Design review of a minibinder against a cytidyltransferase-like protein

The target is a cytidyltransferase-like domain-containing protein from the candidate phyla of bacteria, and the sequence used may be one domain of it.

Target sequence: MHEYNKVKDFVLDCHKKHKKVVFTHGVFDLFHKGHLETLNESKTFGNILIVGVDSDRLVKNLKGLSRPIINDIDRLEVVENIKVVDISFILKPSGKEIGNLHEYFKSLYKYLQVDIVTSGNPSEYCIDQQSICDELGIEYRLAGEKVVETTTDIIERIKAN

Starting binder, 63 residues: MTEEEVKELEKEVRERFKDMVTPNTMELLLQMLRYFVKSGYTSEKILEKLEDMAERAKKRREQ

A model of the two together, with the target as the first chain:
Amino acid sequence: MHEYNKVKDFVLDCHKKHKKVVFTHGVFDLFHKGHLETLNESKTFGNILIVGVDSDRLVKNLKGLSRPIINDIDRLEVVENIKVVDISFILKPSGKEIGNLHEYFKSLYKYLQVDIVTSGNPSEYCIDQQSICDELGIEYRLAGEKVVETTTDIIERIKAN
Amino acid sequence: MTEEEVKELEKEVRERFKDMVTPNTMELLLQMLRYFVKSGYTSEKILEKLEDMAERAKKRREQ
């Protein structure tokens, strides 16, 4: 987790200033309105929003070899320029860590010491994220008003045309 | 869906899954329910999705 030292130091400094830190993470590929709604609502839950962007390697493990469409550095640059995002960084689990993402995220949340974790699109992964947060005493919340057209939906519509 | 229809669906979700999930997970399922309602899913589709999630939560606790 030492690779995230600058993010941890930022969170610790926020706590010294009595600021509540919200953490969300995801792919953010083909950035769309659903992503924006998640980030905007996440920011309302605290003072500071930090965002983890999944590395290309992590996305290929989660979504298959044809994904992501946009590489992680470019996805990060888009996210870091969203108005409500205070800092962003790339999540780079190793090959071993990808084999046990539950322990990776548990270690990550514990290391960063964030106050609230949010997720946008309801999925089976939300159950595991809530379990980690419950164990660590971190508040877990869904963020975003509704499910809108997803990255997968966009890709399938393009392919069908 | 009307708010009355949503409240009836919430009641059914609480009854159907109360013995499968913890109270904290039940609150998450009810939050997901409202997301799916606002996204335009039918009651039947919402129940299908929430049942899958409840079964995952039960399996996770048994490990």
């Amino acid at each position: 987790m030492h690779e995230y030292n600058k993010v941890k130091d930022f969170v610790l400094d926020c706590h010294k200033k009595h600021k509540k830190v919200v953490f969300t993470h995801g792919v953010f590929d083909l950035f769309h309105k659903g992503h924006l709604e998640t980030l905007n609502e996440s920011k309302t839950f605290g003072n500071i929003l930090i965002v983890g962007v999944d590395s290309d390697r992590l996305v290929k493990n989660l979504k298959g070899l044809s994904r992501p469409i946009i590489n992680d550095i470019d996805r990060l640059e888009v996210v870091e320029n969203i108005k409500v995002v205070d800092i962003s960084f790339i999540l780079k689990p190793s090959g071993k860590e990808i084999g046990n993402l539950h322990e990776y995220f548990k270690s990550l949340y514990k290391y960063l010491q964030v106050d609230i974790v949010t997720s946008g699109n309801p999925s089976e992964y939300c159950i595991d994220q809530q379990s980690i947060c419950d164990e660590l005493g971190i508040e877990y919340r869904l963020a975003g008003e509704k499910v809108v057209e997803t990255t997968t939906d966009i890709i399938e519509r393009i392919k069908a045309n | 869906m009307t708010e009355e229809e949503v409240k009836e669906l919430e009641k059914e979700v609480r009854e159907r899954f109360k013995d499968m999930v913890t109270p904290n997970t039940m609150e998450l399922l009810l939050q997901m329910l409202r997301y799916f309602v606002k996204s335009g899913y039918t009651s039947e589709k919402i129940l299908e999705k929430l049942e899958d999630m409840a079964e995952r939560a039960k399996k996770r606790r048994e490990q």

The site comprises a helix running from about E124 to D134, a strand at Y140 to L142, and the loops around P122 and K146. The binder meets it with its second and third helices. Residues numbered above 63 belong to the target, and lower numbers belong to the binder unless stated. All structures and binding outcomes here are computational estimates, and none has been measured. Each variant is built on the incumbent, the best design so far, and compared with it.

Variant 1. Y35K and K38R alter helix 2, where Y35 rests against P122, L142 and K146 and hydrogen-bonds to the G144 backbone, while K38 grazes K146. The pair is predicted to benefit binding and becomes the incumbent. K35 hydrogen-bonds to the backbone of G120 and A143, and R38 lies along E145 and K146. Lysine's flexible chain and amino group plausibly suit a cluster of backbone carbonyls, though either swap could supply the gain.

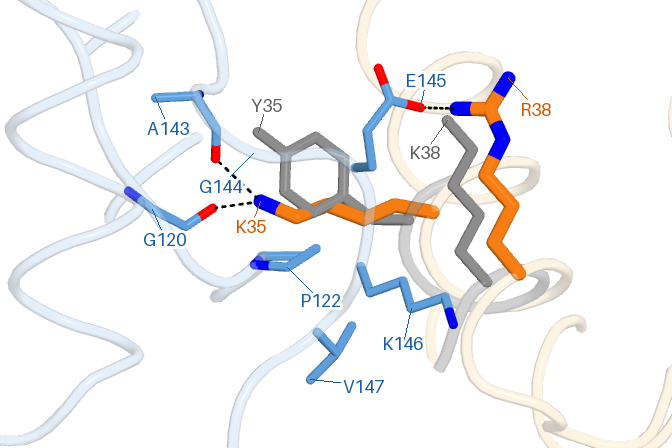
Y35K and K38R near target G120, P122 and A143 to V147, with old side chains gray, new ones orange and target residues blue. The close-ups each come from a single predicted structure, whose polar contacts are dashed; the text counts only contacts that most of the models share.

Variant 2. L28Y and L29Q replace two helix 2 leucines: L28 nestles among C126, Q130, Y140 and L142, and L29 just brushes I127. The variant is modelled as a far weaker binder and is dropped. No reliable bound arrangement emerges. Tyrosine may fit the leucine's niche poorly, or glutamine may weaken the binder's own hydrophobic packing.

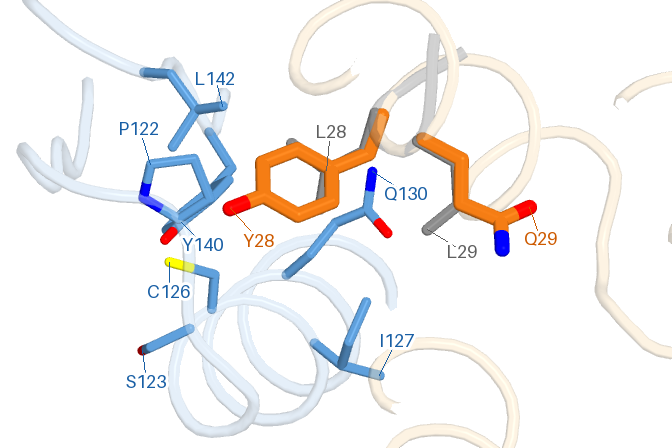
L28Y and L29Q laid onto the incumbent's pose, near target C126, I127, Q130, Y140 and L142.

Variant 3. N24H and K35L change both ends of helix 2's contact face. N24 hydrogen-bonds to Q130 and D134, and K35 to the G120 and A143 backbone. This binder is expected to hold the target much more loosely and is set aside. Its placement is uncertain. Leucine cannot make lysine's side-chain hydrogen bonds, a likely cost, though histidine may contribute.

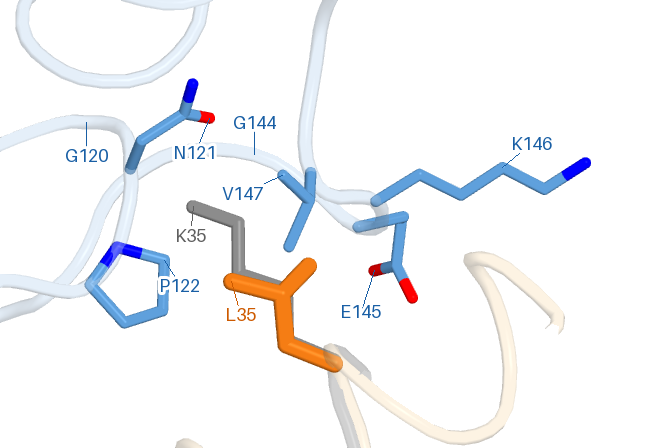
K35L laid onto the incumbent's pose, near target G120 to P122 and G144 to V147.

Variant 4. L29G and R60E remove the light touch of L29 on I127 and replace a helix 3 arginine that hydrogen-bonds to H102 and forms a salt bridge with D128. The model expects diminished binding, so the incumbent stays. G29 makes no lasting contact, E60 puts a negative charge beside D128, and N24 loses its backbone bond to Q130. Repulsion is a likely cause, and glycine may also destabilize the helix.

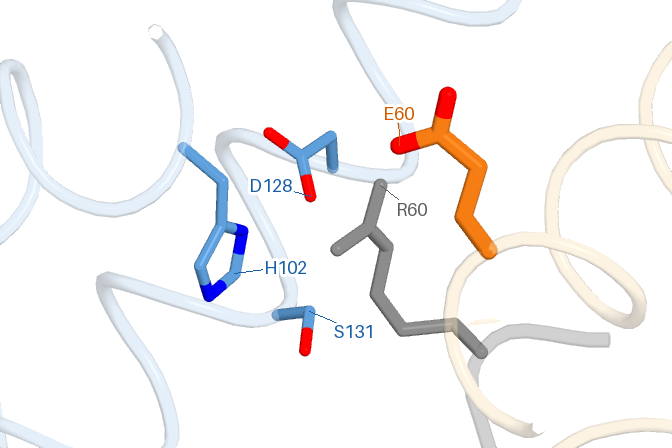
R60E near target H102, D128 and S131.

Variant 5. R38Y and S39M act at the end of helix 2, where R38 leans on E145 and K146, and S39 touches V147 and bonds to its backbone. The predicted complex seems about as tightly bound, and neither swap is kept. Y38 hydrogen-bonds to the K146 backbone and lies against K146 to V148, while M39 gives up serine's bond and only skims P122. Gains and losses may cancel.

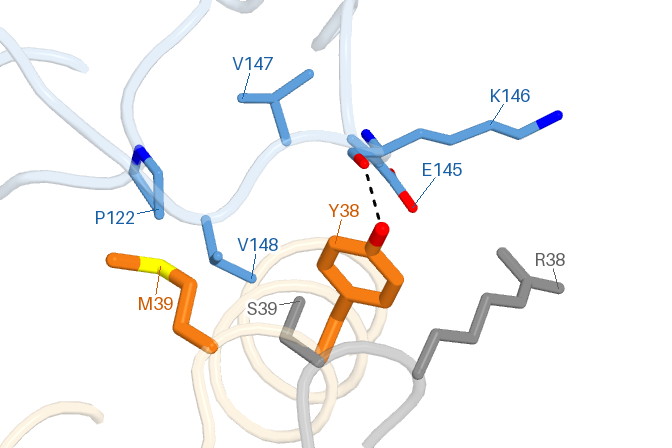
R38Y and S39M near target P122 and E145 to V148.

Variant 6. R56Y replaces a helix 3 arginine that rests against E124. It is predicted to benefit binding greatly and joins the incumbent. Y56 spans E124, I127 and D128 and hydrogen-bonds to D128. Elsewhere, Q31 gains a bond to the L142 backbone and N24 loses its bond to Q130. Tyrosine probably suits this mixed surface because its ring covers the isoleucine while its hydroxyl can reach the carboxylate.

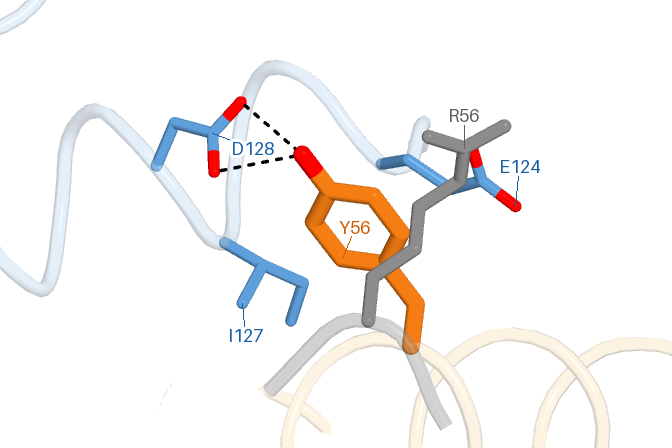
R56Y near target E124, I127 and D128.

Variant 7. F36W and R38N return to helix 2, where F36 contacts P122 and V147, and R38 now lies on E145 and bonds to its backbone. The variant is computed to be a stronger binder, and both swaps are carried forward. W36 contacts only P122, N38 keeps the E145 bond, and M32 loses touch with C126. These contacts do not explain the gain, and neither swap can be credited alone.

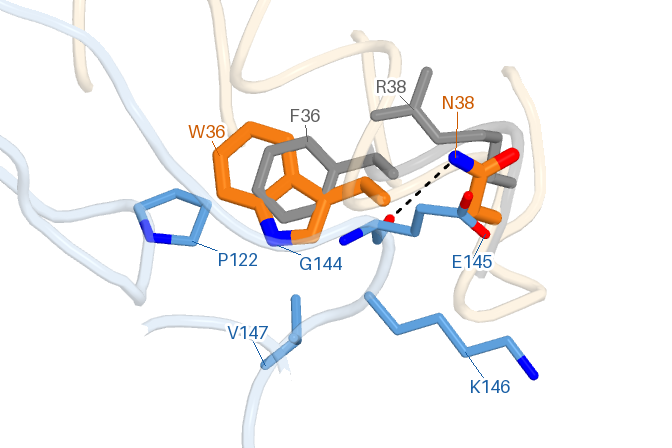
F36W and R38N near target P122 and G144 to V147.

Variant 8. N24T and T25A edit the start of helix 2, where N24 hydrogen-bonds to D134 and T25 to Q130. This binder is predicted to grip more loosely and is not kept. T24 bonds to both Q130 and D134, but A25 hardly reaches Q130. The new bond may not make up for the missing hydroxyl at 25, although the contacts leave the cause open.

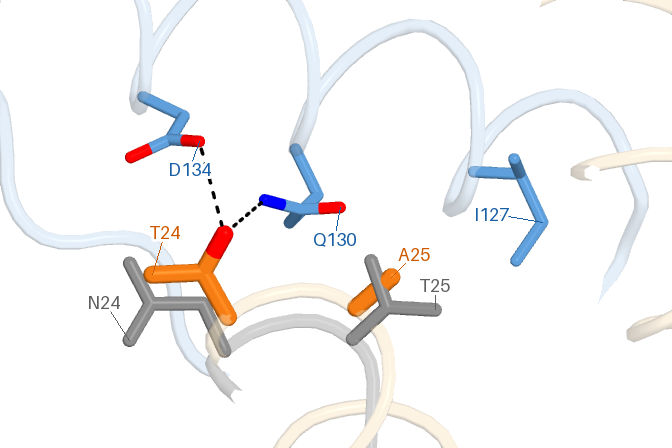
N24T and T25A near target I127, Q130 and D134.

Variant 9. K35I and R60K replace the lysine that now bonds to the backbone of G120, A143 and G144, and the arginine paired with D128. The model expects greatly diminished binding, and the incumbent stands. The binder docks differently, with I35 against S123 and C126 to D128, and K60 paired with target E41. Since position 60 stays positive, losing the backbone bonds at 35 seems the likelier cause.

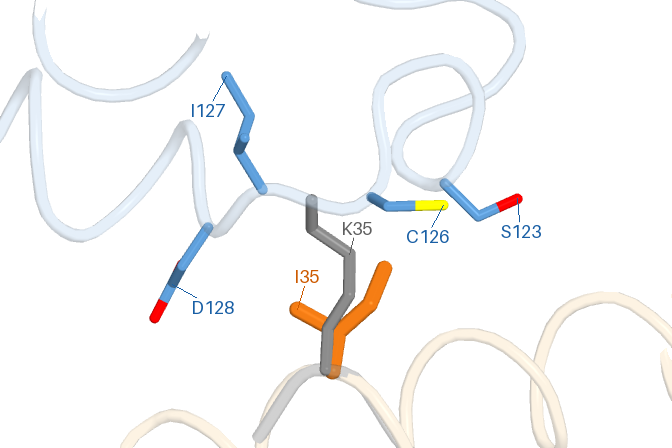
K35I near target S123 and C126 to D128, with the old binder laid onto the new pose.

Variant 10. A57M enlarges a helix 3 alanine that sits against I127. The modelled complex seems far more loosely bound, so alanine stays. M57 still touches I127, but T25 loses its bond to Q130 and M32 trades L142 for C126. The longer side chain may crowd a close fit and disturb how helix 2 sits.

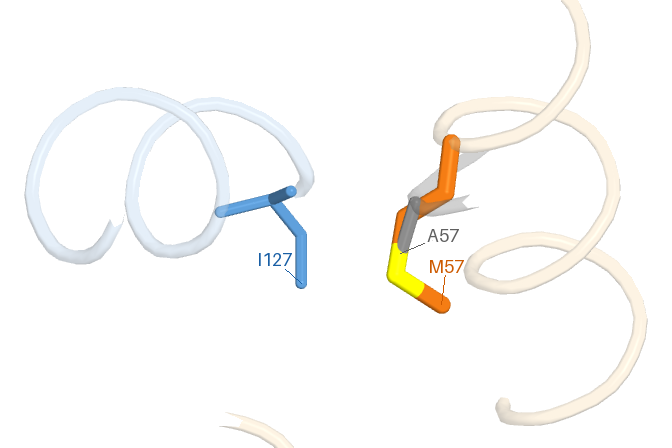
A57M beside target I127.

Variant 11. L29K and R34K change two helix 2 residues that only graze the target, at I127 and E145 respectively. The pair is predicted to be highly detrimental and is discarded. The model finds no dependable docking, which such faint contacts do not explain. L29 may support the binder's fold, as all its replacements accompany losses, but it is never swapped alone.

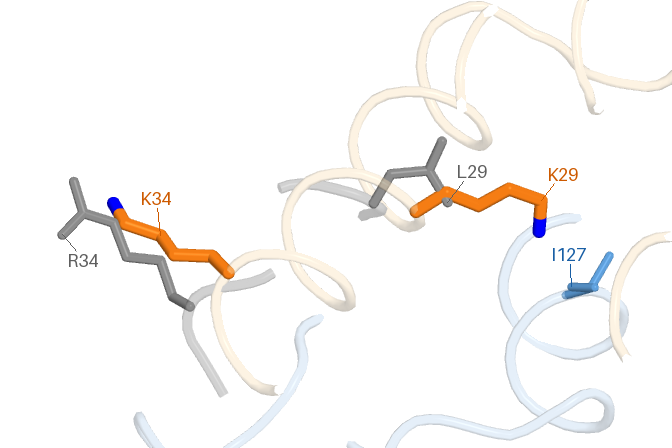
L29K and R34K with target I127.

Variant 12. M32I and K35L alter neighbouring turns of helix 2. M32 lies against P122 and L142, and K35 makes its three backbone bonds. The variant is computed to be a much weaker binder and is dropped. The binder shifts, leaving I32 brushing target L30 and L35 against I158, and Q31 loses its bond to L142. Without lysine's amino group, the helix may have too little to hold it in register, though the branched isoleucine could also interfere.

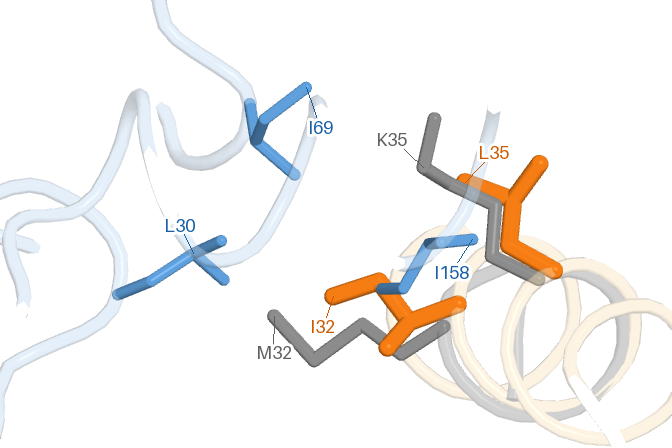
M32I and K35L near target L30, I69 and I158, with the old binder laid onto the new pose.

Variant 13. L28V and M32R change the hydrophobic middle of helix 2, where L28 touches C126, I127, Q130, Y140 and L142, and M32 touches P122 and L142. This binder is expected to attach far more loosely and goes no further. It has no convincing bound position. Valine may be too short to fill the niche, and arginine brings charge to a nonpolar patch.

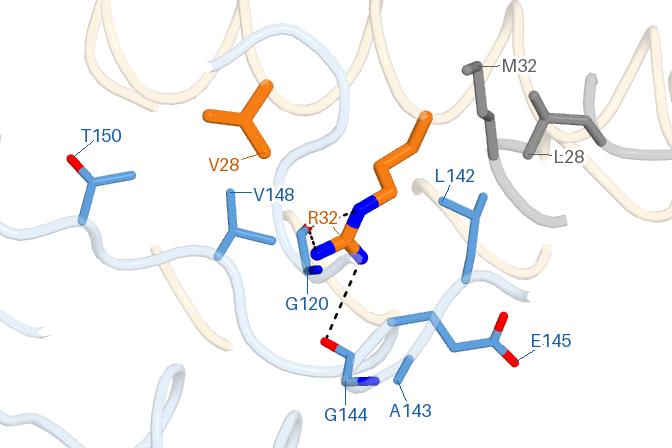
L28V and M32R with target G120, L142 to E145, V148 and T150.

Variant 14. L28Y and R60Y put tyrosines in place of that same leucine and of the arginine paired with D128. The model expects sharply diminished binding, and neither is retained. Y28 keeps all of leucine's partners and adds a hydrogen bond to S119. Y60 rests on I127 and D128, but the salt bridge is gone and Y56 loses its hold on D128. That loss may outweigh the new bond, though tyrosine at 28 also accompanies the decline in variant 2.

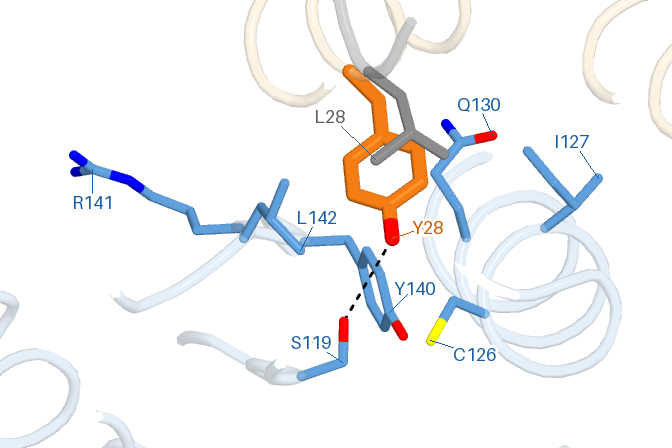
L28Y near target S119, C126, I127, Q130 and Y140 to L142.

Variant 15. K35Q and Y56R replace the backbone-bonded lysine and the tyrosine covering E124, I127 and D128. The predicted complex seems much more loosely bound, and the incumbent is unchanged. Q35 keeps only the G144 bond, while R56 forms a salt bridge with E124 but leaves I127 and D128. Undoing variant 6 probably explains some of the loss, and neutral glutamine may add to it.

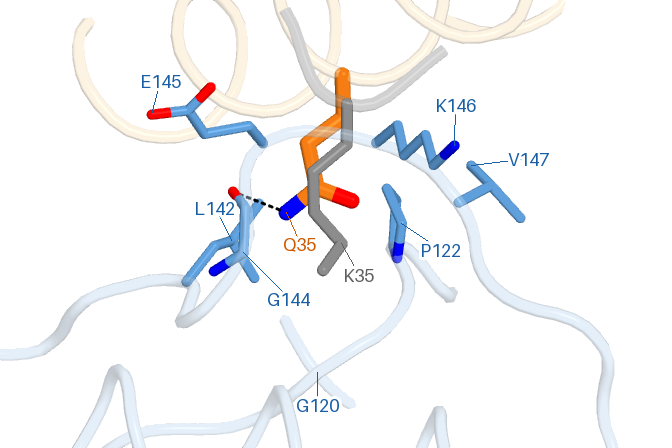
K35Q near target G120, P122, L142 and G144 to V147.

Variant 16. Q31H and K35A change two helix 2 residues that bond to target backbone, Q31 at L142 and K35 at G120, A143 and G144. The pair is predicted to harm binding severely and is not adopted. The model cannot place the binder reliably. Alanine cannot reach those backbone groups, and histidine may not reproduce glutamine's geometry.

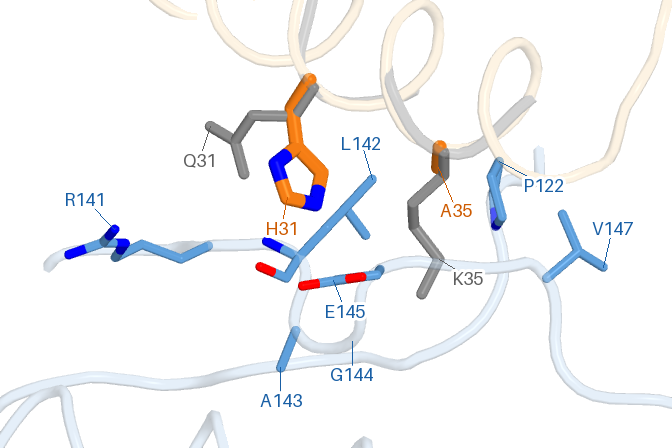
Q31H and K35A laid onto the incumbent's pose, near target P122, R141 to E145 and V147.

The best design overall is variant 7, which differs from the start by Y35K, F36W, K38N and R56Y. Its interface is modelled with confidence, and it is predicted to bind far better than the starting binder.

Final sequence: MTEEEVKELEKEVRERFKDMVTPNTMELLLQMLRKWVNSGYTSEKILEKLEDMAEYAKKRREQ

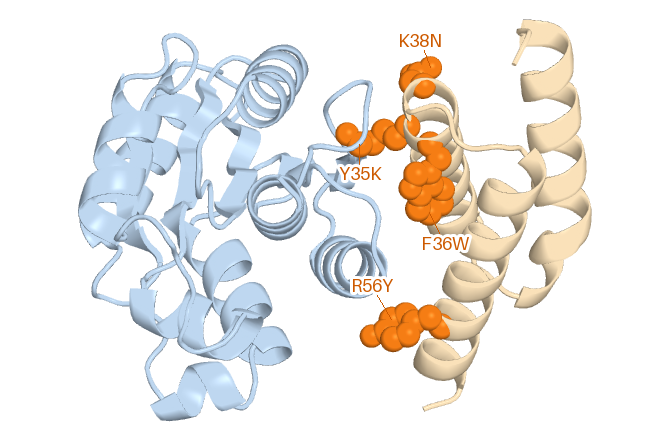
The final complex, with the target pale blue, the binder pale orange and side chains that differ from the start as orange spheres.

On helix 2, the predictions favor lysine at 35 to bond with the backbone of G120, A143 and G144. Every replacement fares much worse, though each comes with a second swap. They also favor unbranched methionine at 32 over P122 and L142, and leucine at 28 among C126, Y140 and L142. Polar N24, T25 and Q31 supply hydrogen bonds to D134, Q130 and the L142 backbone. W36 and N38 are favored as a pair, and position 38 appears to accept varied side chains.

On helix 3, the clearest single-swap evidence supports tyrosine at 56, across I127 and D128, and a small residue at 57. Arginine at 60 complements D128. The predictions argue against nonpolar residues at 35, charge at 32, resizing 28, bulk at 57 and an acid at 60. They also suggest leaving L29 in place, however little it touches the target.